Biochemist: The target is a bacterial DUF4286 domain-containing protein, and the binder is a nanobody.

Target sequence: MATVLFMVKASIPKEKEEAFNRWYDEVHVPMFLQFNGAVSARRYKAILGEDKYQYLAMYELKDEATFQKLMDSDHFKALKADYDAKFGSVSERARVAYVQVFP

Starting nanobody: QVQLVESGGGLVQPGGSLRLSCAASGFDFSDAYLNWVRQPPGKGLEWVSGISMPSGFKTYADSVEGRFTIIRDNDKKMVYLQMTSLKTEDTAVYYCARYSVRDGRVEFSHEGQGTQVTVSS

Modelled complex:
């Protein structure tokens, strides 16, 4: 079955970076992974190229139907609300999603 | 240093009610994502309910939605599970847990002994 990668890029000021990463790793990612059909998550820091977003959260979902359910869910609304409550005033995000085409 | 101590279990009849308690210490309670998980006899851990502290968002497994309520008390650093309309399949050891992530997946981590809930006619 074709999976979906949901990717969230984020900026964060240097002085808030440590608290941001700790919360993201210990609270936000685990909460995301509780959504039924969330397969895995990994976070990455930018190391090459010009990018205003220093961090990428990469979430794998089992299929496109699950991704659509996530986008419409109260679970996703709560994830966004948690983020906005903690870091919304200082962090920008960009979201993209890709459906698996190979293998 | 993290401690999660469960209490409030017992023997009840089907249709009965119980309230489980989890006393938490050793971490920033106000930023946490805390969960109830259970282990039915002879089975692995099963997630029951969770609460995110920043928004207060509550989630439930399909099998317990409408019957169980997760509740927090920030002042006492307590999380509760109010269980109603209990069924025999709710029989399990219940643990209060924090999630960790290993190899990109959730791994349950529980610190306490749990509290036994037995639903028997």
């Amino acid at each position: 079955m074709a999976t979906v990668l949901f990717m969230v890029k984020a900026s964060i000021p240097k002085e808030k970076e440590e608290a941001f990463n700790r919360w993201y790793d210990e609270v936000h990612v685990p909460m995301f992974l509780q959504f039924n059909g969330a397969v895995s998550a990994r976070r990455y820091k930018a190391i090459l190229g010009e990018d205003k977003y220093q961090y990428l959260a990469m979430y794998e979902l089992k299929d496109e139907a699950t991704f659509q359910k996530l986008m419409d869910s109260d679970h996703f609304k709560a994830l966004k609300a948690d983020y906005d409550a903690k870091f919304g005033s200082v962090s920008e995000r960009a979201r993209v999603a890709y459906v698996q085409v190979f293998p | 240093q993290v401690q999660l101590v469960e209490s409030g279990g017992g023997l009840v009849q089907p249709g009965g009610s119980l309230r489980l308690s989890c006393a938490a210490s050793g971490f920033d309670f106000s930023d946490a994502y805390l969960n109830w998980v259970r282990q039915p006899p002879g089975k692995g851990l099963e997630w029951v309910s969770g609460i995110s502290m920043p928004s207060g968002f509550k989630t439930y497994a399909d099998s317990v939605e409408g019957r169980f309520t997760i509740i927090r008390d920030n002042d006492k650093k307590m999380v509760y599970l109010q269980m109603t309309s209990l069924k025999t399949e709710d029989t399990a050891v219940y643990y209060c847990a924090r999630y960790s992530v290993r190899d990109g997946r959730v791994e349950f981590s529980h610190e306490g002994q749990g509290t036994q809930v037995t639903v028997s006619s």

Where do they meet?

Structural biologist: Mostly on the target's helices, along Trp23 to Gln34 and Asp74 to Lys86, and also on a strand from Val39 to Arg42. Numbering is sequential along each chain, with no antibody scheme. All structures and binding effects here are inferred by computation, not observed.

Biochemist: Binder Gly104 makes a backbone-to-backbone hydrogen bond with Ala41 in that strand. What does G104R do?

Structural biologist: It is predicted to impair binding, so the starting design remains the current lead. The variant cannot be placed reliably on the target. Possibly the close approach of the backbones leaves little room for arginine.

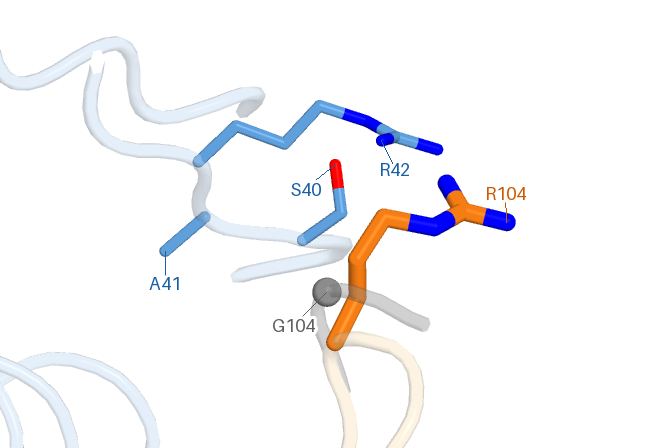
G104R beside target Ser40, Ala41 and Arg42, with the old residue gray, the new one orange and the target's residues blue. These views use one predicted model apiece and draw its polar contacts as dashes; the text counts only contacts that most of the models share.

Biochemist: Binder Tyr99 rests against target Pro30 and Gln34 and hydrogen-bonds to the latter. How does Y99F fare?

Structural biologist: Predicted affinity is higher, and this becomes the current lead. Phenylalanine stays against Gln34, without the hydrogen bond or the Pro30 contact. Perhaps the hydroxyl's bond does not repay the cost of taking it out of water.

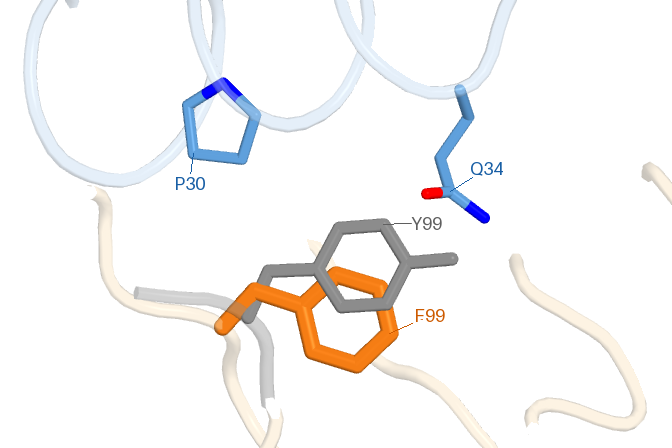
Y99F with target Pro30 and Gln34.

Biochemist: With Phe99 in place, consider Y33H/V101L/G104Y. Binder Tyr33 lies against target Val27, Pro30, Met31 and Gln34, binder Val101 meets target Pro30 and Leu33, and binder Gly104 holds the strand.

Structural biologist: That design is far less likely to bind, by the model, and no dependable arrangement of the complex emerges. The new tyrosine may crowd the strand, and histidine may cover the nonpolar patch poorly, but the mutations cannot be judged separately.

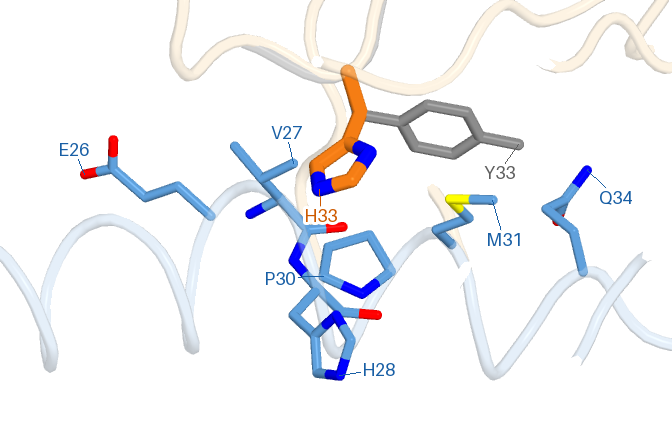
Y33H, overlaid on the earlier design's pose, near target Val27, Pro30, Met31 and Gln34.

Biochemist: Binder Pro54 sits against target Asp82 and Lys86. What about P54S?

Structural biologist: Predicted affinity is about the same, and the current lead keeps proline. Serine only grazes Asp82, which suggests that the proline's contacts contribute little.

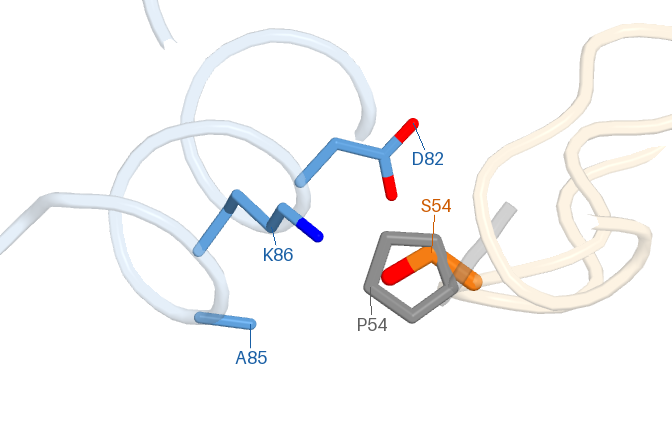
P54S beside target Asp82, Ala85 and Lys86.

Biochemist: And P54N, replacing that same proline against target Asp82 and Lys86?

Structural biologist: The modelled interface deteriorates sharply. The binder's placement is uncertain, so there are no contacts to explain why asparagine differs so much from serine, which is also polar.

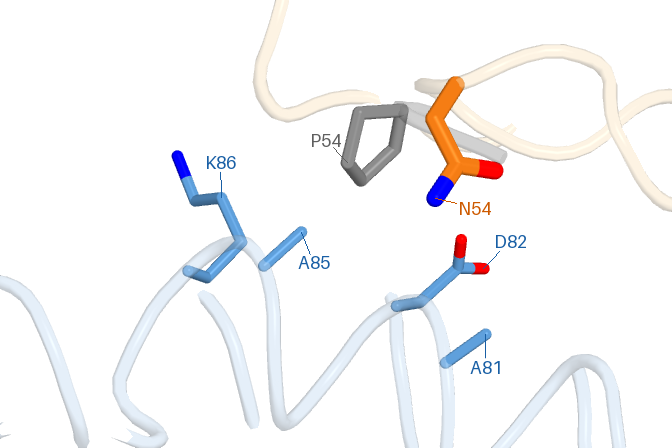
P54N, overlaid on the earlier design's pose, with target Ala81, Asp82, Ala85 and Lys86.

Biochemist: P54H puts an aromatic ring where proline meets target Asp82 and Lys86. What follows?

Structural biologist: It is predicted to impair binding. Histidine touches target Lys86 but not Asp82. Binder Ser52 and Phe57 lose contact with target Met31, and binder Ser55 loses its backbone hydrogen bond to Asp82. Accommodating the ring seems to disturb the surrounding loop.

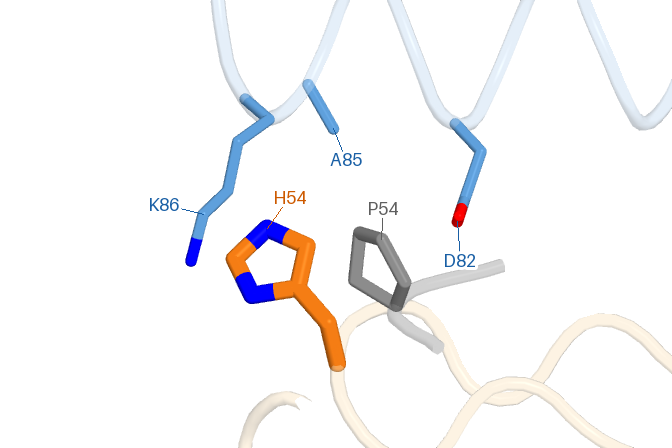
P54H near target Asp82, Ala85 and Lys86.

Biochemist: Take A32M/Y33S/D103W. Binder Ala32 just brushes target Val27, binder Tyr33 covers target Val27, Pro30, Met31 and Gln34, and the backbone of binder Asp103 hydrogen-bonds to target Arg42.

Structural biologist: By the model, this design is much less likely to bind, and its position on the target is unresolved. Serine could hardly cover the surface that a tyrosine ring does, although either of the two bulkier replacements might also be responsible.

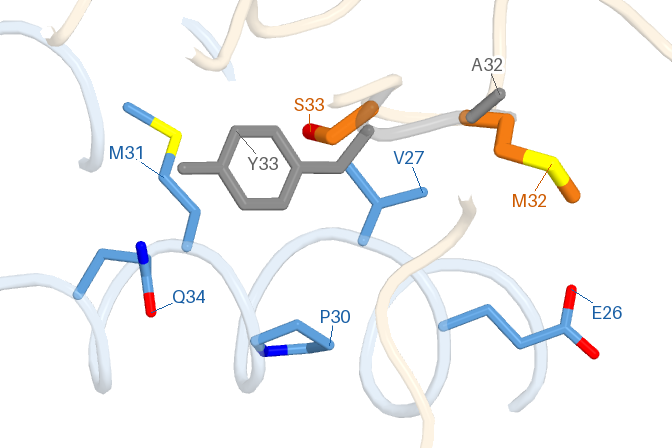
Y33S and A32M, overlaid on the earlier design's pose, with target Glu26, Val27, Pro30, Met31 and Gln34.

Biochemist: Back at binder Gly104, bonded to the backbone of target Ala41, how does G104Q compare with the current lead?

Structural biologist: Predicted affinity is much lower. Glutamine contacts target Ser40 and hydrogen-bonds to the Ala41 backbone, but the nanobody shifts. Its Tyr33 leaves target Val27 and Pro30, and its Asp103 loses the backbone hydrogen bond to target Arg42. Making room for a side chain here apparently costs contacts elsewhere.

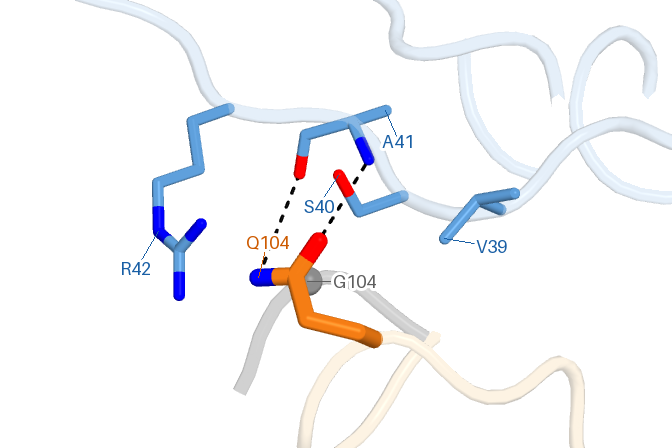
G104Q alongside target Val39, Ser40, Ala41 and Arg42.

Biochemist: What happens with P54L, where the binder's proline rests on target Asp82 and Lys86?

Structural biologist: The modelled interface improves greatly, and the current lead now carries Y99F/P54L. Leucine keeps the Asp82 contact and trades Lys86 for target Trp23. Binder Asp31 also settles against Trp23 and Lys86, with a hydrogen bond from its backbone to Trp23, although binder Tyr33 loses target Val27. A branched, nonpolar side chain probably suits the tryptophan ring, which proline, serine and histidine do not engage.

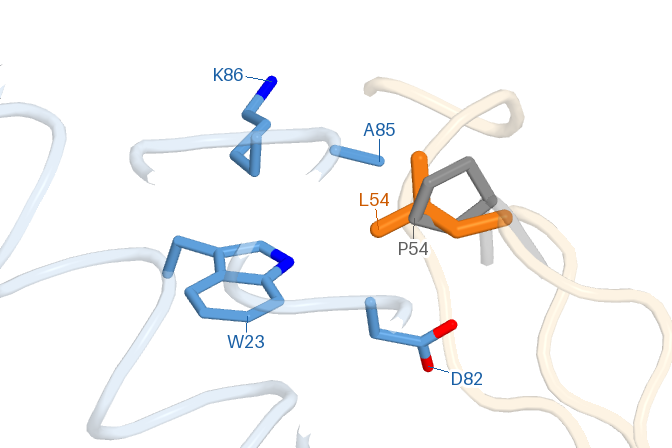
P54L with target Trp23, Asp82, Ala85 and Lys86.

Biochemist: On that background comes S100G/V106L/F108I. In the binder, Ser100 has no consistent partner across the interface, Val106 touches target Leu33, and Phe108 skims target Gln34.

Structural biologist: Together they are predicted to improve binding, and all three join the current lead. Leu106 spans target Pro30 and Leu33, Gly100 lightly touches Pro30, and Ile108 makes no lasting target contact. Binder Phe99 comes away from Gln34. The longer leucine may cover the nonpolar patch more fully, and glycine may let the loop adjust, but no single mutation can take the credit.

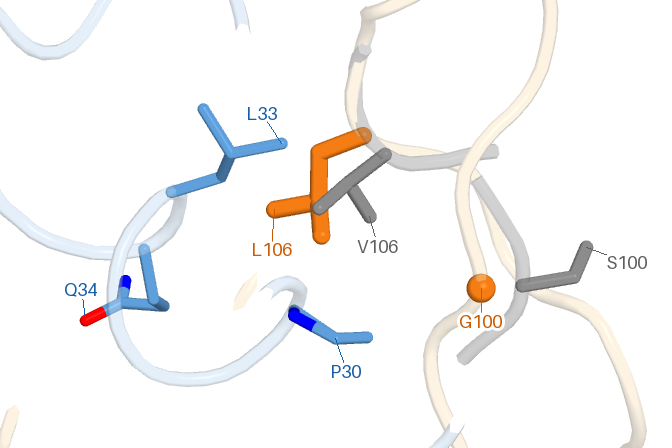
V106L and S100G near target Pro30, Leu33 and Gln34.

Biochemist: Binder Leu54 now lies against target Trp23 and Asp82. What does L54Y do?

Structural biologist: Predicted affinity is lower, so leucine stays. Tyrosine contacts target Asp82, Ala85 and Lys86 and hydrogen-bonds to the Ala85 backbone, but it misses Trp23. Binder Asp31 also loses its packing and hydrogen bond with Trp23. Engaging that tryptophan seems to matter more than gaining contacts along the other helix.

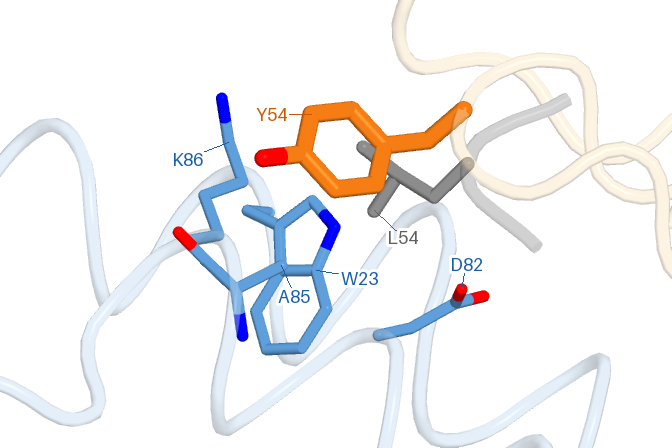
L54Y among target Trp23, Asp82, Ala85 and Lys86.

Biochemist: G104I places a branched, nonpolar residue where the binder's glycine pairs with the backbone of target Ala41. How does that go?

Structural biologist: It is predicted to impair binding severely. Isoleucine retains the backbone bond and touches target Ser40 and Arg42, and binder Phe99 regains target Gln34. However, the binder loses Tyr33's contact with target Pro30, Arg98's salt bridge to target Glu26, and Asp103's backbone bond to Arg42. Charged, polar and nonpolar replacements all fare poorly, which points to glycine's small size or backbone freedom as the useful property.

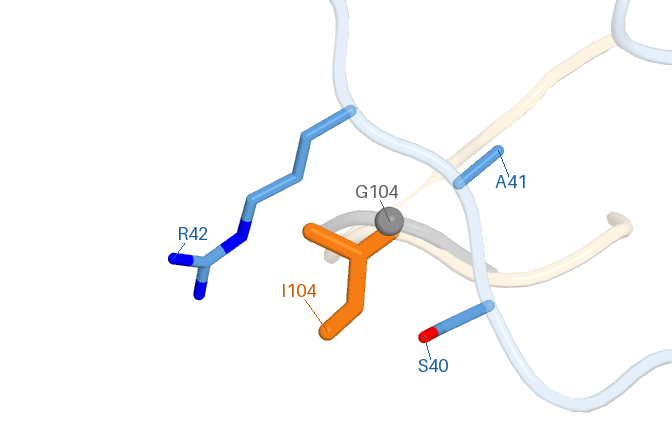
G104I beside target Ser40, Ala41 and Arg42.

Biochemist: In the current lead, binder Tyr33 covers target Pro30, Met31 and Gln34. What about Y33I alone?

Structural biologist: The modelled interface deteriorates. Isoleucine touches target Val27 and Met31, but neither Pro30 nor Gln34. Binder Asn35 and Phe99 pick up Gln34 as binder Trp47 releases it, and binder Val101 reaches target Val29. Meanwhile binder Asp31 loses its hydrogen bond to target Trp23, and binder Ser52 leaves Met31. Nonpolar character alone is apparently insufficient, and the broad ring probably fits this helix face better.

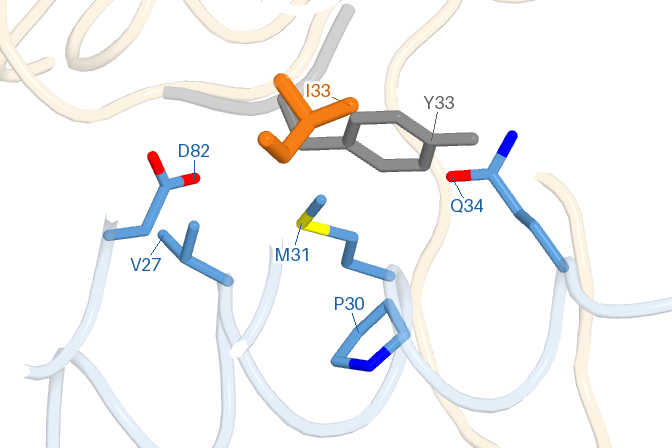
Y33I with target Val27, Pro30, Met31, Gln34 and Asp82.

Biochemist: Its neighbour, binder Ala32, makes only glancing contact with target Val27. What is the effect of A32G?

Structural biologist: Predicted binding is essentially unchanged, and the current lead retains alanine. Glycine brushes Val27 just as lightly, and binder Val101 gains a contact with target Val29. The methyl group appears to do little at this interface.

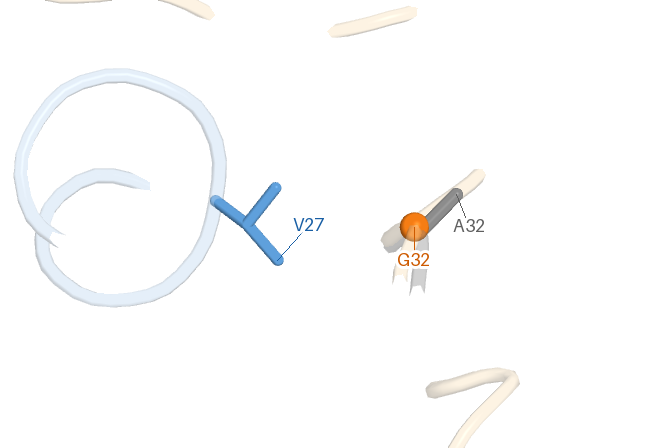
A32G next to target Val27.

Biochemist: D31R reverses a charge. Binder Asp31 lies against target Trp23 and Lys86, with a backbone hydrogen bond to the first and a salt bridge to the second.

Structural biologist: The design is far less likely to bind, by the model. Arginine gives up those contacts for a salt bridge with target Glu26. Binder Met53 and Leu54 gain target Val27, and binder Phe57 gains target Met31. But binder Ser52 loses both Met31 and its hydrogen bond to target Asp82, and the backbone of binder Ser55 releases Asp82 too. A short acidic residue likely anchors this region beside Lys86, where a positive charge would be repelled.

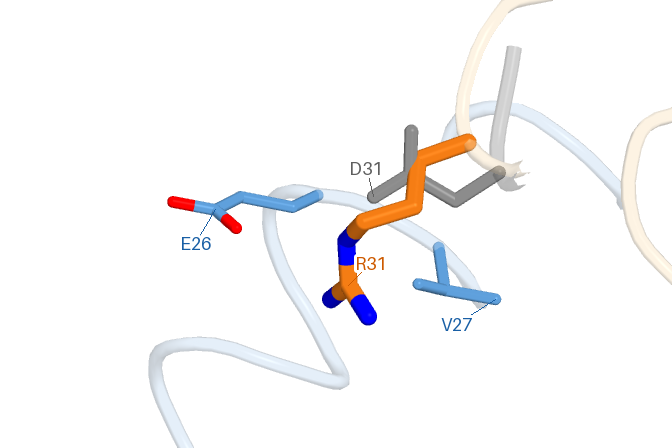
D31R, with the old binder overlaid on the new pose, near target Glu26 and Val27.

Biochemist: Binder Asp103 hydrogen-bonds to target Arg42 through its backbone. How does D103E compare?

Structural biologist: Predicted affinity hardly moves, so aspartate stays. Glutamate makes the same bond, and binder Val101 adds a contact with target Val29. Since the bond uses the backbone and the charge is conserved, the extra length presumably matters little.

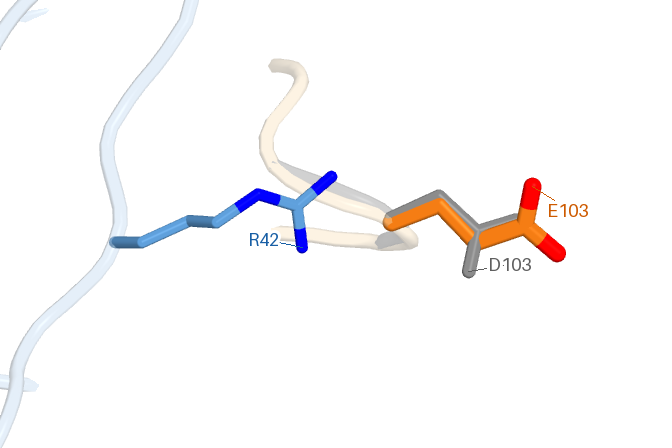
D103E with target Arg42.

Biochemist: Consider Y33M/S52N/V101F. Binder Tyr33 covers target Pro30, Met31 and Gln34, binder Ser52 touches Met31 and hydrogen-bonds to target Asp82, and binder Val101 rests on target Pro30 and Leu33.

Structural biologist: The modelled interface deteriorates greatly, and the nanobody changes position. Met33 keeps Pro30 and Gln34, Asn52 merely grazes Gln34, and Phe101 meets target Val29 and Leu33. Binder Asp103 gains a salt bridge to target Arg42 and binder Arg105 touches target Ser40, but binder Asp31 loses its hold on target Trp23 and its packing against Lys86. The gains at the strand seem not to offset the losses on the helices, though the three mutations' shares are unknown.

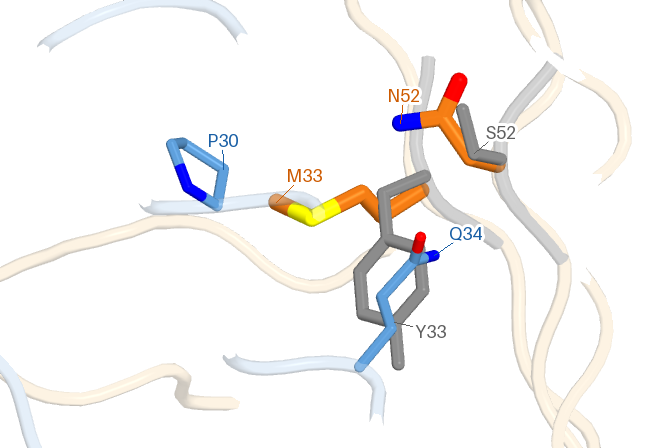
Y33M and S52N, with the old binder overlaid on the new pose, beside target Pro30 and Gln34.

Biochemist: Which design is best overall?

Structural biologist: The one carrying P54L/Y99F/S100G/V106L/F108I. Its predicted affinity is far higher than that of the starting nanobody, and its interface is modelled with confidence.

Final nanobody: QVQLVESGGGLVQPGGSLRLSCAASGFDFSDAYLNWVRQPPGKGLEWVSGISMLSGFKTYADSVEGRFTIIRDNDKKMVYLQMTSLKTEDTAVYYCARFGVRDGRLEISHEGQGTQVTVSS

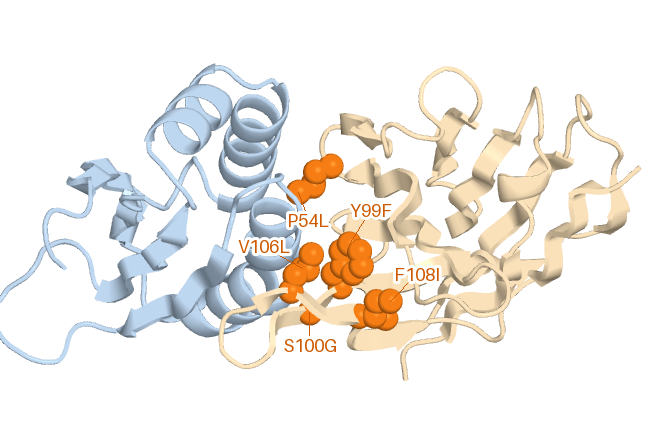
The whole final complex, with the target pale blue, the binder pale orange and the side chains that differ from the start as orange spheres.

Biochemist: So what does this target want from a binder?

Structural biologist: The predictions favor well-fitted nonpolar cover on the helices. That means binder Leu54 against target Trp23, the ring of binder Tyr33 across target Pro30, Met31 and Gln34, and aliphatic residues at binder 101 and 106 over target Pro30 and Leu33. Leu106 is supported only in combination with Gly100 and Ile108. At binder 99, phenylalanine is preferred to tyrosine.

Around that core, they favor keeping the polar anchors: acidic binder Asp31 beside target Lys86, and small binder Ser52 and Ser55 bonded to target Asp82. The target's strand is held through the binder's backbone, with Gly104 pairing with target Ala41 and either aspartate or glutamate at 103 bonding to target Arg42.

They argue against bulk at binder 104, arginine at 31, isoleucine at 33, and asparagine, histidine or tyrosine at 54. In these models, a new hydrogen bond or salt bridge does not make up for dislodging the contacts around it.